Tuning a nanobody against Immunity protein 51

The residue to look at first is an aspartate near the end of a helix, where the starting nanobody's CDR2 and CDR3 converge. It belongs to an acidic patch on Immunity protein 51 from Actinomycetes, shown here as what may be a single domain.

Target sequence: MAHSQILDIASEHSLTFYCGDLPADPAVVAAQHEPNGYFWEGVATFVAPEIADRLDLDSEAGMFSASGSKTDCQALQAVLEPLIGSSEAISGVITRANEAGFEFDD

Starting nanobody: QVQLVESGGGSVQAGGSLRLSCAASGNTSRIRGLGWFRQAPGKEREGVAALNRIIGKTYYADSVKGRFTVSLDNAKNTVYLQMNSLKPEDTALYYCAAQERTGSLRNLDPSKFDYWGQGTQVTVSA

Folding the sequences together gives this model.
Amino acid sequence: MAHSQILDIASEHSLTFYCGDLPADPAVVAAQHEPNGYFWEGVATFVAPEIADRLDLDSEAGMFSASGSKTDCQALQAVLEPLIGSSEAISGVITRANEAGFEFDD
Amino acid sequence: QVQLVESGGGSVQAGGSLRLSCAASGNTSRIRGLGWFRQAPGKEREGVAALNRIIGKTYYADSVKGRFTVSLDNAKNTVYLQMNSLKPEDTALYYCAAQERTGSLRNLDPSKFDYWGQGTQVTVSA
Repeated sequence: MAHSQILDIASEHSLTFYCGDLPADPAVVAAQHEPNGYFWEGVATFVAPEIADRLDLDSEAGMFSASGSKTDCQALQAVLEPLIGSSEAISGVITRANEAGFEFDD
Repeated sequence: QVQLVESGGGSVQAGGSLRLSCAASGNTSRIRGLGWFRQAPGKEREGVAALNRIIGKTYYADSVKGRFTVSLDNAKNTVYLQMNSLKPEDTALYYCAAQERTGSLRNLDPSKFDYWGQGTQVTVSA
């Protein structure tokens, strides 16, 4: 059921997942967003801003990518996996982001 | 688009103070971070200070810690750099920069910034 993976490369860790075929995608599209890596960087920033500040976010349209410590990658994974896997969960995040005036970079 | 306009530069004697301002205009809602960079003649552009707009955390180059303070006035969309105890080696063209994508600002990496101002000159005489 996990959609993301954490890679260990030369003492650095990367949390990654491919975009474009996630359970969340229908809700993201219905909310008039592109479900790309840039959208998910916005999600990470909105829901876990302290963790996102400690990671190096370097995503592309087809893939989310965040690099840093193992602990931070694991913490962000635990936050994002429920959102990636649920249209209802991500819809709630988008609603809260809109209410807060937060714009996604998708 | 985002436009950044710096002001407050000038000449001052060593030990003096200056306050730089950077007014941000345009579509600023996506700006996640703000920073100050500088470039002296013959040198690479280097990071001076940055502020994470989401969490309010600030970062400084070791050479300016304790002397410079970055701050943000959200109501005016204006970031400031208060520069105290200025030294001749602080002489440079100072740039304001803005970041749309998130990521760590701790390294003061200019490649992480998407918009740049024109720069304002700071000259510190001995």

Plausible as they may sound, all structures and binding effects here are computed, not measured. Numbering is sequential along each chain rather than by an antibody scheme.

That aspartate is target Asp53. Binder Asn52 and Tyr59 hydrogen-bond to it, Ile55 rests against it, and Ser104 bonds to its backbone. Elsewhere, CDR1 meets the target loop from Phe102 to Asp105.

1. Against the target, the I54F+S104D variant is predicted to perform far worse than the starting design. Binder Ile54 in CDR2 only grazes the target, while Ser104 in CDR3 hydrogen-bonds to the backbone of target Asp53 and Leu55. The variant has no reliable pose. An aspartate may be repelled by this acidic stretch, but the bulkier phenylalanine could also be responsible.

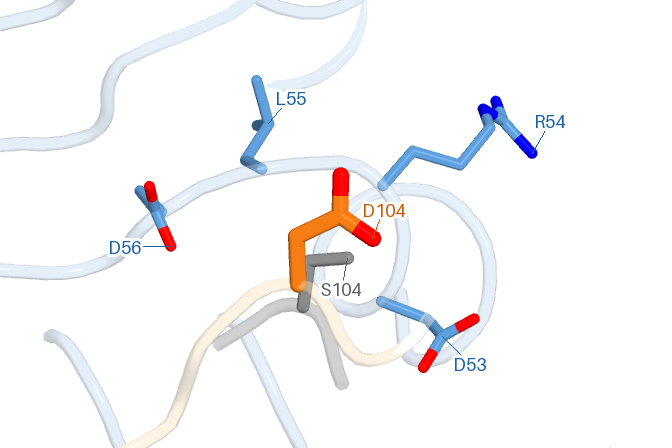
S104D beside target Asp53, Arg54, Leu55 and Asp56, with the old side chain gray, the new one orange and target residues blue. Dashes in these pictures mark polar contacts in a single prediction; some don't hold up in repeat predictions, and the text doesn't count them.

2. From what the model says, R101S+S104D+K112R likely diminishes binding sharply. In CDR3, Arg101 starts out brushing the target and Lys112 forms a salt bridge with target Asp56; the variant cannot be placed with confidence. Removing an arginine while adding an aspartate plausibly suits an acidic surface poorly, though S104D again comes with other mutations.

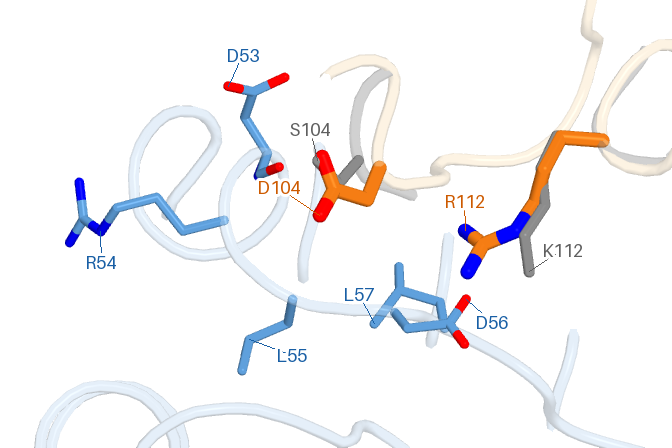
S104D and K112R overlaid on the earlier pose, along target Asp53 to Leu57.

3. Quick pass on I55H: it seems to hurt predicted binding badly. Binder Ile55 lies against target Pro49, Glu50 and Asp53, and this mutation alone leaves no dependable pose. A branched hydrocarbon probably fits the proline ring and neighboring side-chain carbons better than a flat, polar imidazole does.

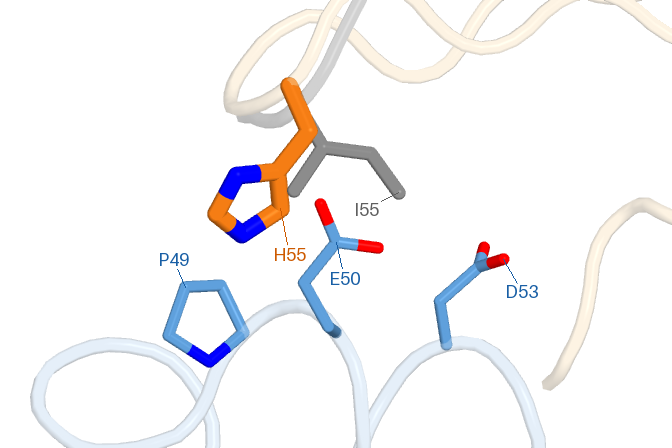
I55H overlaid on the earlier pose, with target Pro49, Glu50 and Asp53.

4. The S29G+R30H+I55R variant performs far worse than the running best in the prediction. In CDR1, Ser29 hydrogen-bonds to target Glu103, and Arg30 pairs with target Glu103 and Asp105. No convincing complex emerges after the change. Losing binder Ile55 is a reasonable suspect given trial 3, but the CDR1 mutations may contribute.

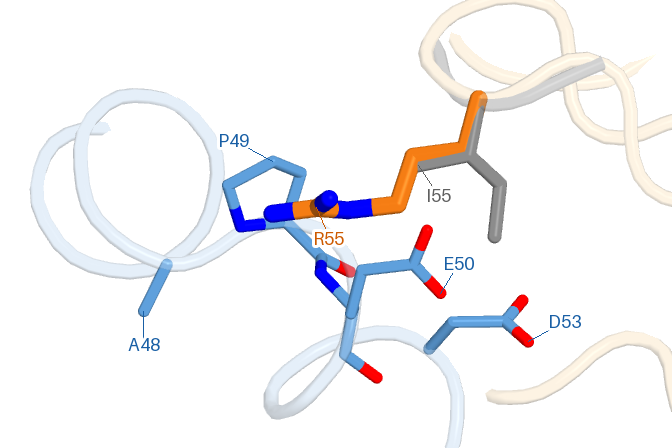
I55R overlaid on the earlier pose, near target Ala48, Pro49, Glu50 and Asp53.

5. According to the model, Y59F+R106K likely weakens binding a great deal. Phenylalanine lacks the hydroxyl that binder Tyr59 offers target Asp53. Lysine is shorter and has fewer hydrogen-bond donors than binder Arg106, which leans on target Arg54 and bonds to its backbone. Both swaps look conservative, yet together they leave the pose uncertain.

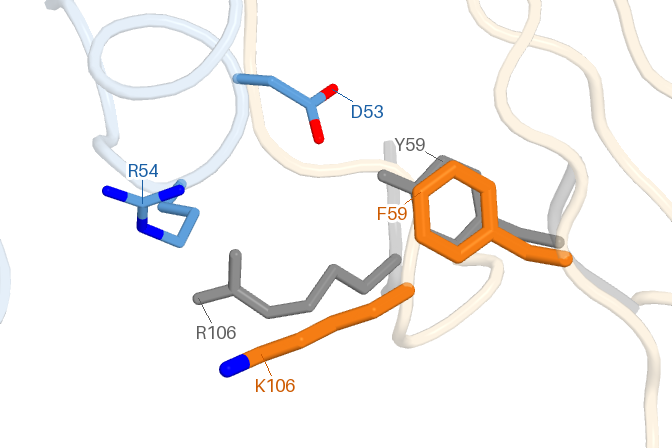
Y59F and R106K with target Asp53 and Arg54.

6. A quick look at N52H+I54R+T102I: it seems very damaging to modelled binding. Beforehand, binder Asn52 bonds to target Asp53, Ile54 skims the surface, and Thr102 sits against target Thr45 and Leu57. The variant gives no trustworthy pose. Larger CDR2 side chains might crowd the helix, but no mutation is isolated.

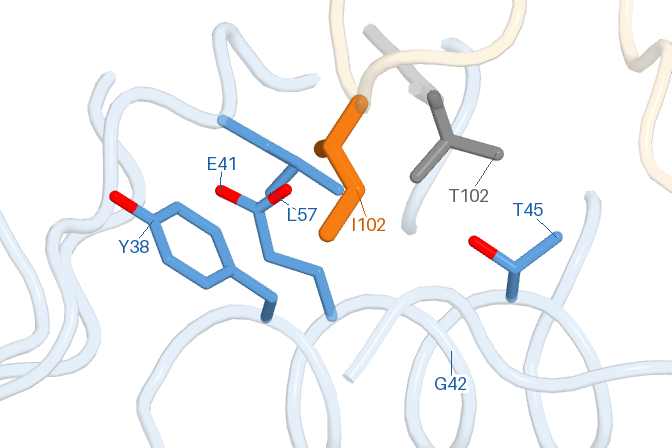
T102I overlaid on the earlier pose, with target Tyr38, Glu41, Gly42, Thr45 and Leu57.

7. Against the target, T102I+G103R is predicted to perform better than the running best. Binder Ile102 keeps the packing on target Thr45 and Leu57, reaches Ala52, and makes a backbone hydrogen bond with Leu57. Where binder Gly103 makes little contact, Arg103 bonds to the target Leu57 backbone and forms a salt bridge with Asp58. Binder Ser104 also trades its bond to target Asp53 for one to Asp56. The added positive charge plausibly helps, though the credit belongs to the pair. Both mutations carry forward.

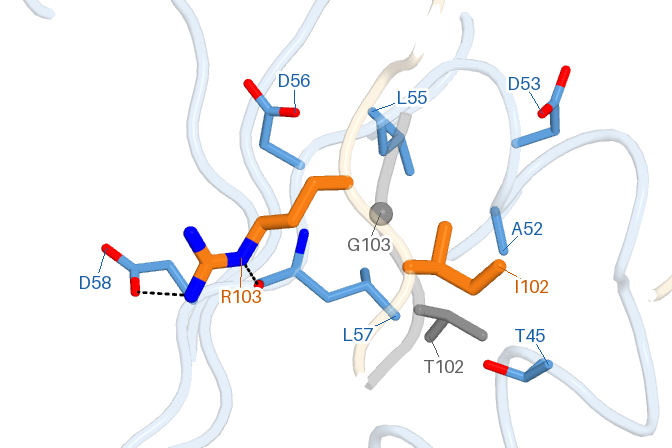
T102I and G103R with target residues including Thr45, Ala52, Leu57 and Asp58.

8. From what the model says, Y59L+S104P likely diminishes binding severely. Leucine cannot reproduce binder Tyr59's hydrogen bond to target Asp53. Binder Ser104 uses its backbone to bond with target Leu55 and Asp56, and proline both removes the amide hydrogen and constrains the loop. Either change could explain the lack of a reliable pose.

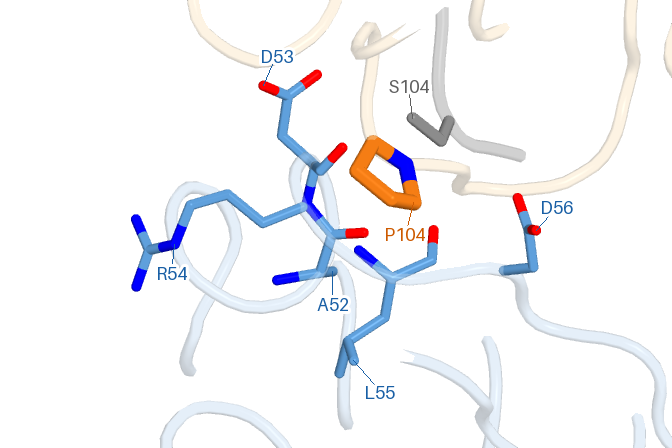
S104P overlaid on the earlier pose, along target Ala52 to Asp56.

9. Quick pass on R32A+R101S+K112D: predicted binding seems to suffer heavily. In the running best, binder Arg32, Arg101 and Lys112 form salt bridges with target Asp105, Glu41 and Asp56, respectively. The variant neutralizes the arginines, reverses the lysine's charge and finds no clear placement. Poorer charge complementarity is the natural inference.

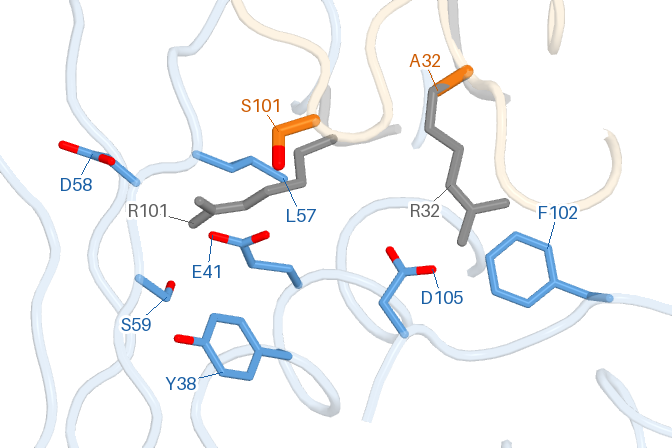
R32A and R101S overlaid on the earlier pose, with target residues including Glu41, Ser59, Phe102 and Asp105.

10. The S29I+R30N+K57R variant is expected to perform far worse than the running best. It replaces binder Ser29 and Arg30, which hold target Glu103 by a hydrogen bond and a salt bridge, and binder Lys57, which hardly reaches target Asp53. A looser hold on Glu103 may matter, but the new pose is too uncertain to check.

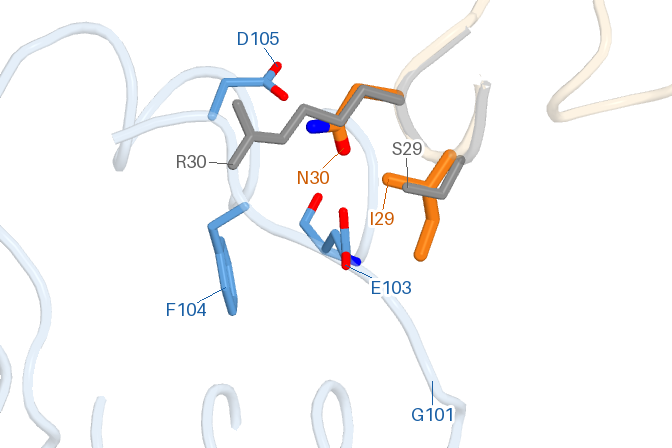
S29I and R30N overlaid on the earlier pose, with target Gly101, Glu103, Phe104 and Asp105.

11. The model suggests that I102S likely enhances binding. Binder Ile102's packing and its backbone bond to target Leu57 give way to a hydrogen bond from Ser102 to target Thr45, while binder Ser104 settles against target Asp56. A small polar residue apparently suits this spot better, even though isoleucine arrived in an improving pair. Ser102 carries forward.

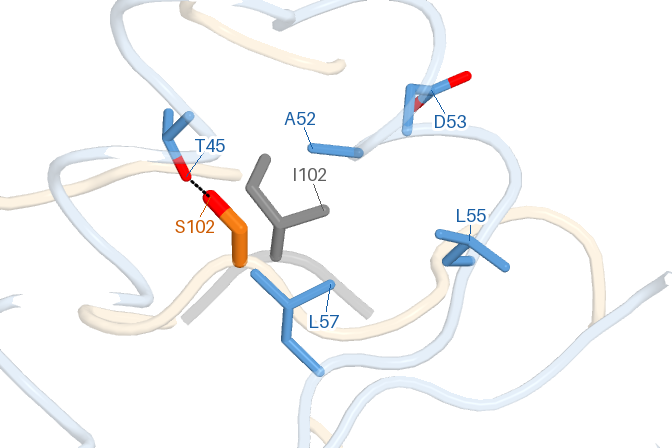
I102S with target Thr45, Ala52, Asp53, Leu55 and Leu57.

12. A quick read of R30L: it seems to hurt computed binding a lot. Binder Arg30 by now simply rests on target Glu103, whereas leucine touches both Glu103 and Asp105. However, target Asp105 loses its salt bridge with binder Arg32 and ends up near the like charge of binder Glu100. Binder Arg101 also trades contact with target Tyr38 for Asp58. These indirect changes may outweigh the added packing.

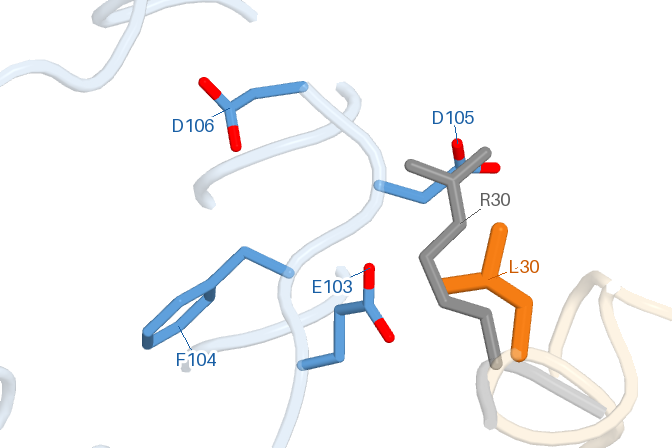
R30L beside target Glu103, Phe104, Asp105 and Asp106.

13. Against the target, R32Y+S104L+R106K is predicted to do far worse than the running best. Binder Arg32 lies on target Phe102, bonds to the Glu103 backbone and pairs with Asp105, a combination that uncharged tyrosine cannot match. Binder Ser104 touches target Asp56, and Arg106 bonds to the backbone of target Asp53 and Arg54. With no credible pose, the loss cannot be pinned on one mutation.

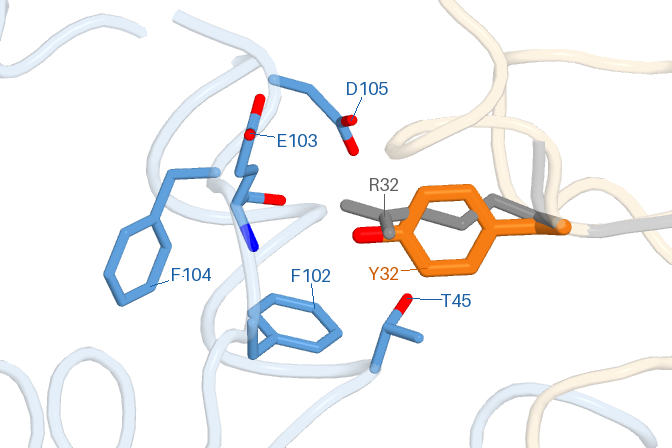
R32Y overlaid on the earlier pose, with target Thr45 and Phe102 to Asp105.

14. From what the model says, I54V+R103Q likely diminishes binding greatly. Binder Val54 keeps isoleucine's contact with target Thr45 but falls short of Pro49. Binder Arg103 pairs with target Asp56 and Asp58 and bonds to the Leu57 backbone, while glutamine merely skims that loop. The missing charge is a likely cause, although reduced packing may add to it.

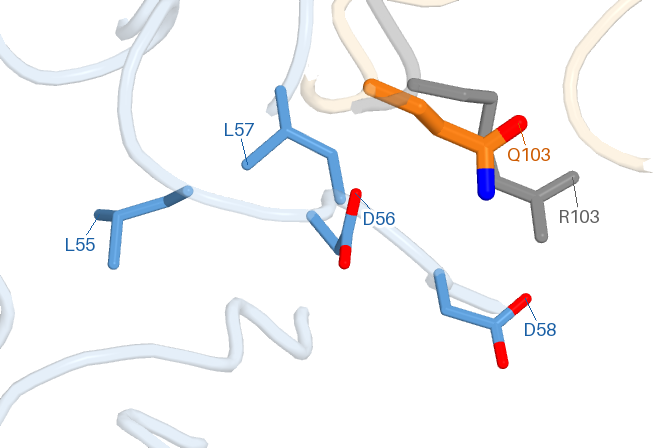
R103Q beside target Leu55, Asp56, Leu57 and Asp58.

15. Quick pass on S29K+R101K+S102Y: it seems to set predicted binding far back. Binder Lys29 touches target Glu103 without serine's hydrogen bond. Binder Tyr102 packs broadly but gives up the hydrogen bond to target Thr45. Binder Arg101 rests on target Tyr38, pairs with Glu41 and bonds to the Ser59 backbone, whereas lysine finds no lasting partner. Extra packing apparently cannot offset these losses.

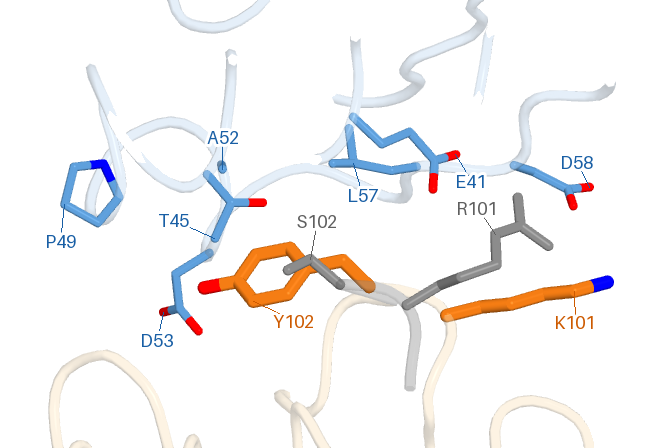
R101K and S102Y with target residues including Glu41, Thr45, Ala52, Asp53 and Leu57.

16. The R32K+S104N variant is computed to perform worse than the running best. Binder Lys32 retains arginine's interactions with target Phe102, Glu103 and Asp105, and binder Asn104 adds a hydrogen bond to target Asp56 while still lying against it. The contacts do not explain this decline.

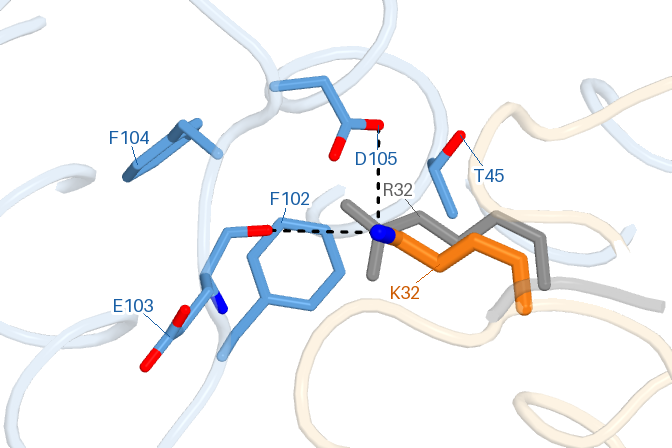
R32K with target Thr45 and Phe102 to Asp105.

17. Going by the model, R101K likely weakens binding drastically. Binder Lys101 pairs with target Asp58 instead of engaging Tyr38, Glu41 and Ser59. The pose shifts: binder Lys57 gains salt bridges to target Glu50 and Asp53, but CDR1 loses contacts with target Phe102 and Glu103. Since charge is preserved, arginine's reach and flat, hydrogen-bonding head are probably what count.

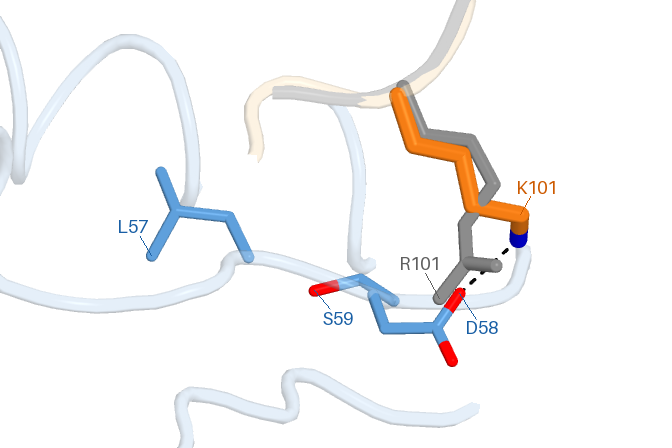
R101K with the old binder overlaid on the new pose, beside target Leu57, Asp58 and Ser59.

18. A quick look at R30F+E100T+S104L: it seems to help predicted binding. Binder Phe30 extends arginine's contact with target Glu103 across Phe104 and Asp105. Binder Thr100, like the glutamate before it, only grazes target Asp105, and Leu104 keeps serine's contact with target Asp56. Binder Ser29 loses its hydrogen bond and Arg32 its salt bridge. Aromatic packing and the removal of a negative charge may compensate, which could explain the contrast with R30L, but neither is tested alone. All three mutations carry forward.

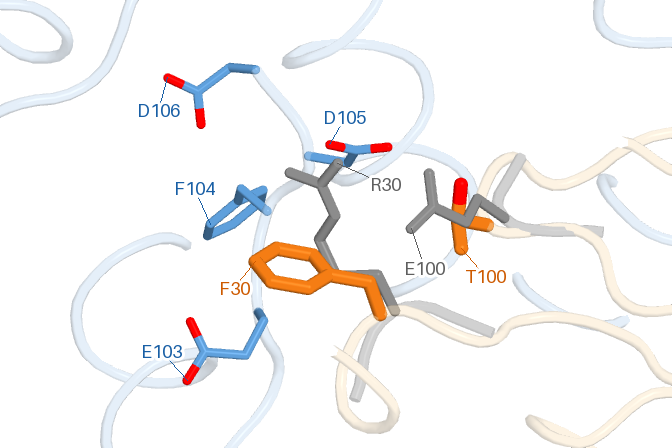
R30F and E100T beside target Glu103, Phe104, Asp105 and Asp106.

19. Against the target, T100R+R101G+L105I is predicted to perform far worse than the running best. Binder Arg100 gains a salt bridge to target Asp105, but Gly101 reduces arginine's hold on target Tyr38, Glu41 and Ser59 to a faint touch on Glu41. Binder Ile105 loses leucine's marginal contact with target Asp53. Given trial 17, the loss of Arg101 is the likeliest cause.

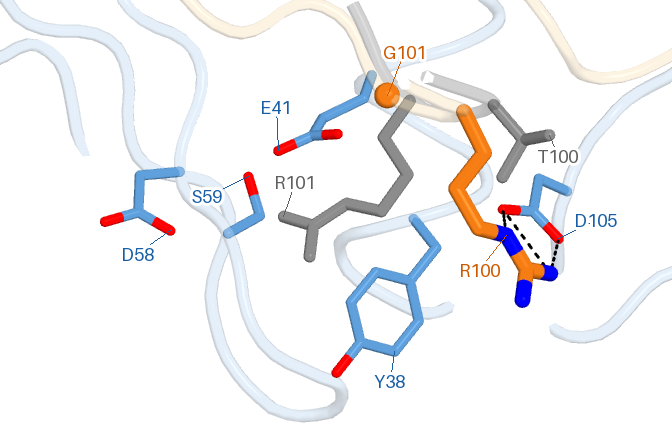
T100R and R101G with target Tyr38, Glu41, Asp58, Ser59 and Asp105.

The overall best is the design from trial 18, which carries R30F+E100T+T102S+G103R+S104L relative to the start. It is predicted to bind far better than the starting nanobody, and its interface is modelled with confidence.

Final nanobody: QVQLVESGGGSVQAGGSLRLSCAASGNTSFIRGLGWFRQAPGKEREGVAALNRIIGKTYYADSVKGRFTVSLDNAKNTVYLQMNSLKPEDTALYYCAAQTRSRLLRNLDPSKFDYWGQGTQVTVSA

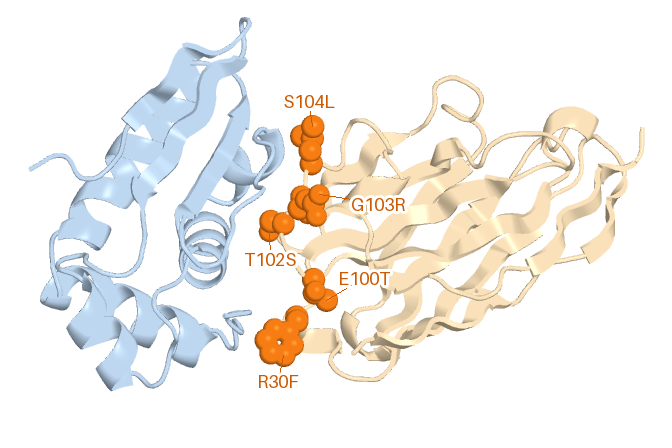
The whole final complex, with the target pale blue, the binder pale orange and side chains that differ from the start as orange spheres.

So what does this target want? The predictions favor a positively charged CDR3 with side chains of the appropriate shape. The clearest case is binder Arg101, which spans target Tyr38, Glu41 and Ser59 where lysine does not. Binder Arg103 and Arg106 bond to the target backbone at Leu57 and Arg54, and Lys112 pairs with target Asp56, although their support comes only from combined mutations. At binder position 102, a small hydroxyl side chain facing target Thr45 is favored over isoleucine.

Along the helix, the predictions favor keeping binder Ile55 against target Pro49 and Ile54 against Thr45, with binder Asn52 and Tyr59 hydrogen-bonding to target Asp53. On the target loop from Phe102 to Asp105, they favor binder Arg32 and an aromatic Phe30, the latter in combination with neutral Thr100 and with Leu104 on target Asp56.

They argue against adding acidic residues or proline to the contacting part of CDR3, stripping its arginines, or putting histidine at binder position 55. Be wary of conservative-looking swaps too: every variant that exchanges an arginine for lysine is predicted to bind less well.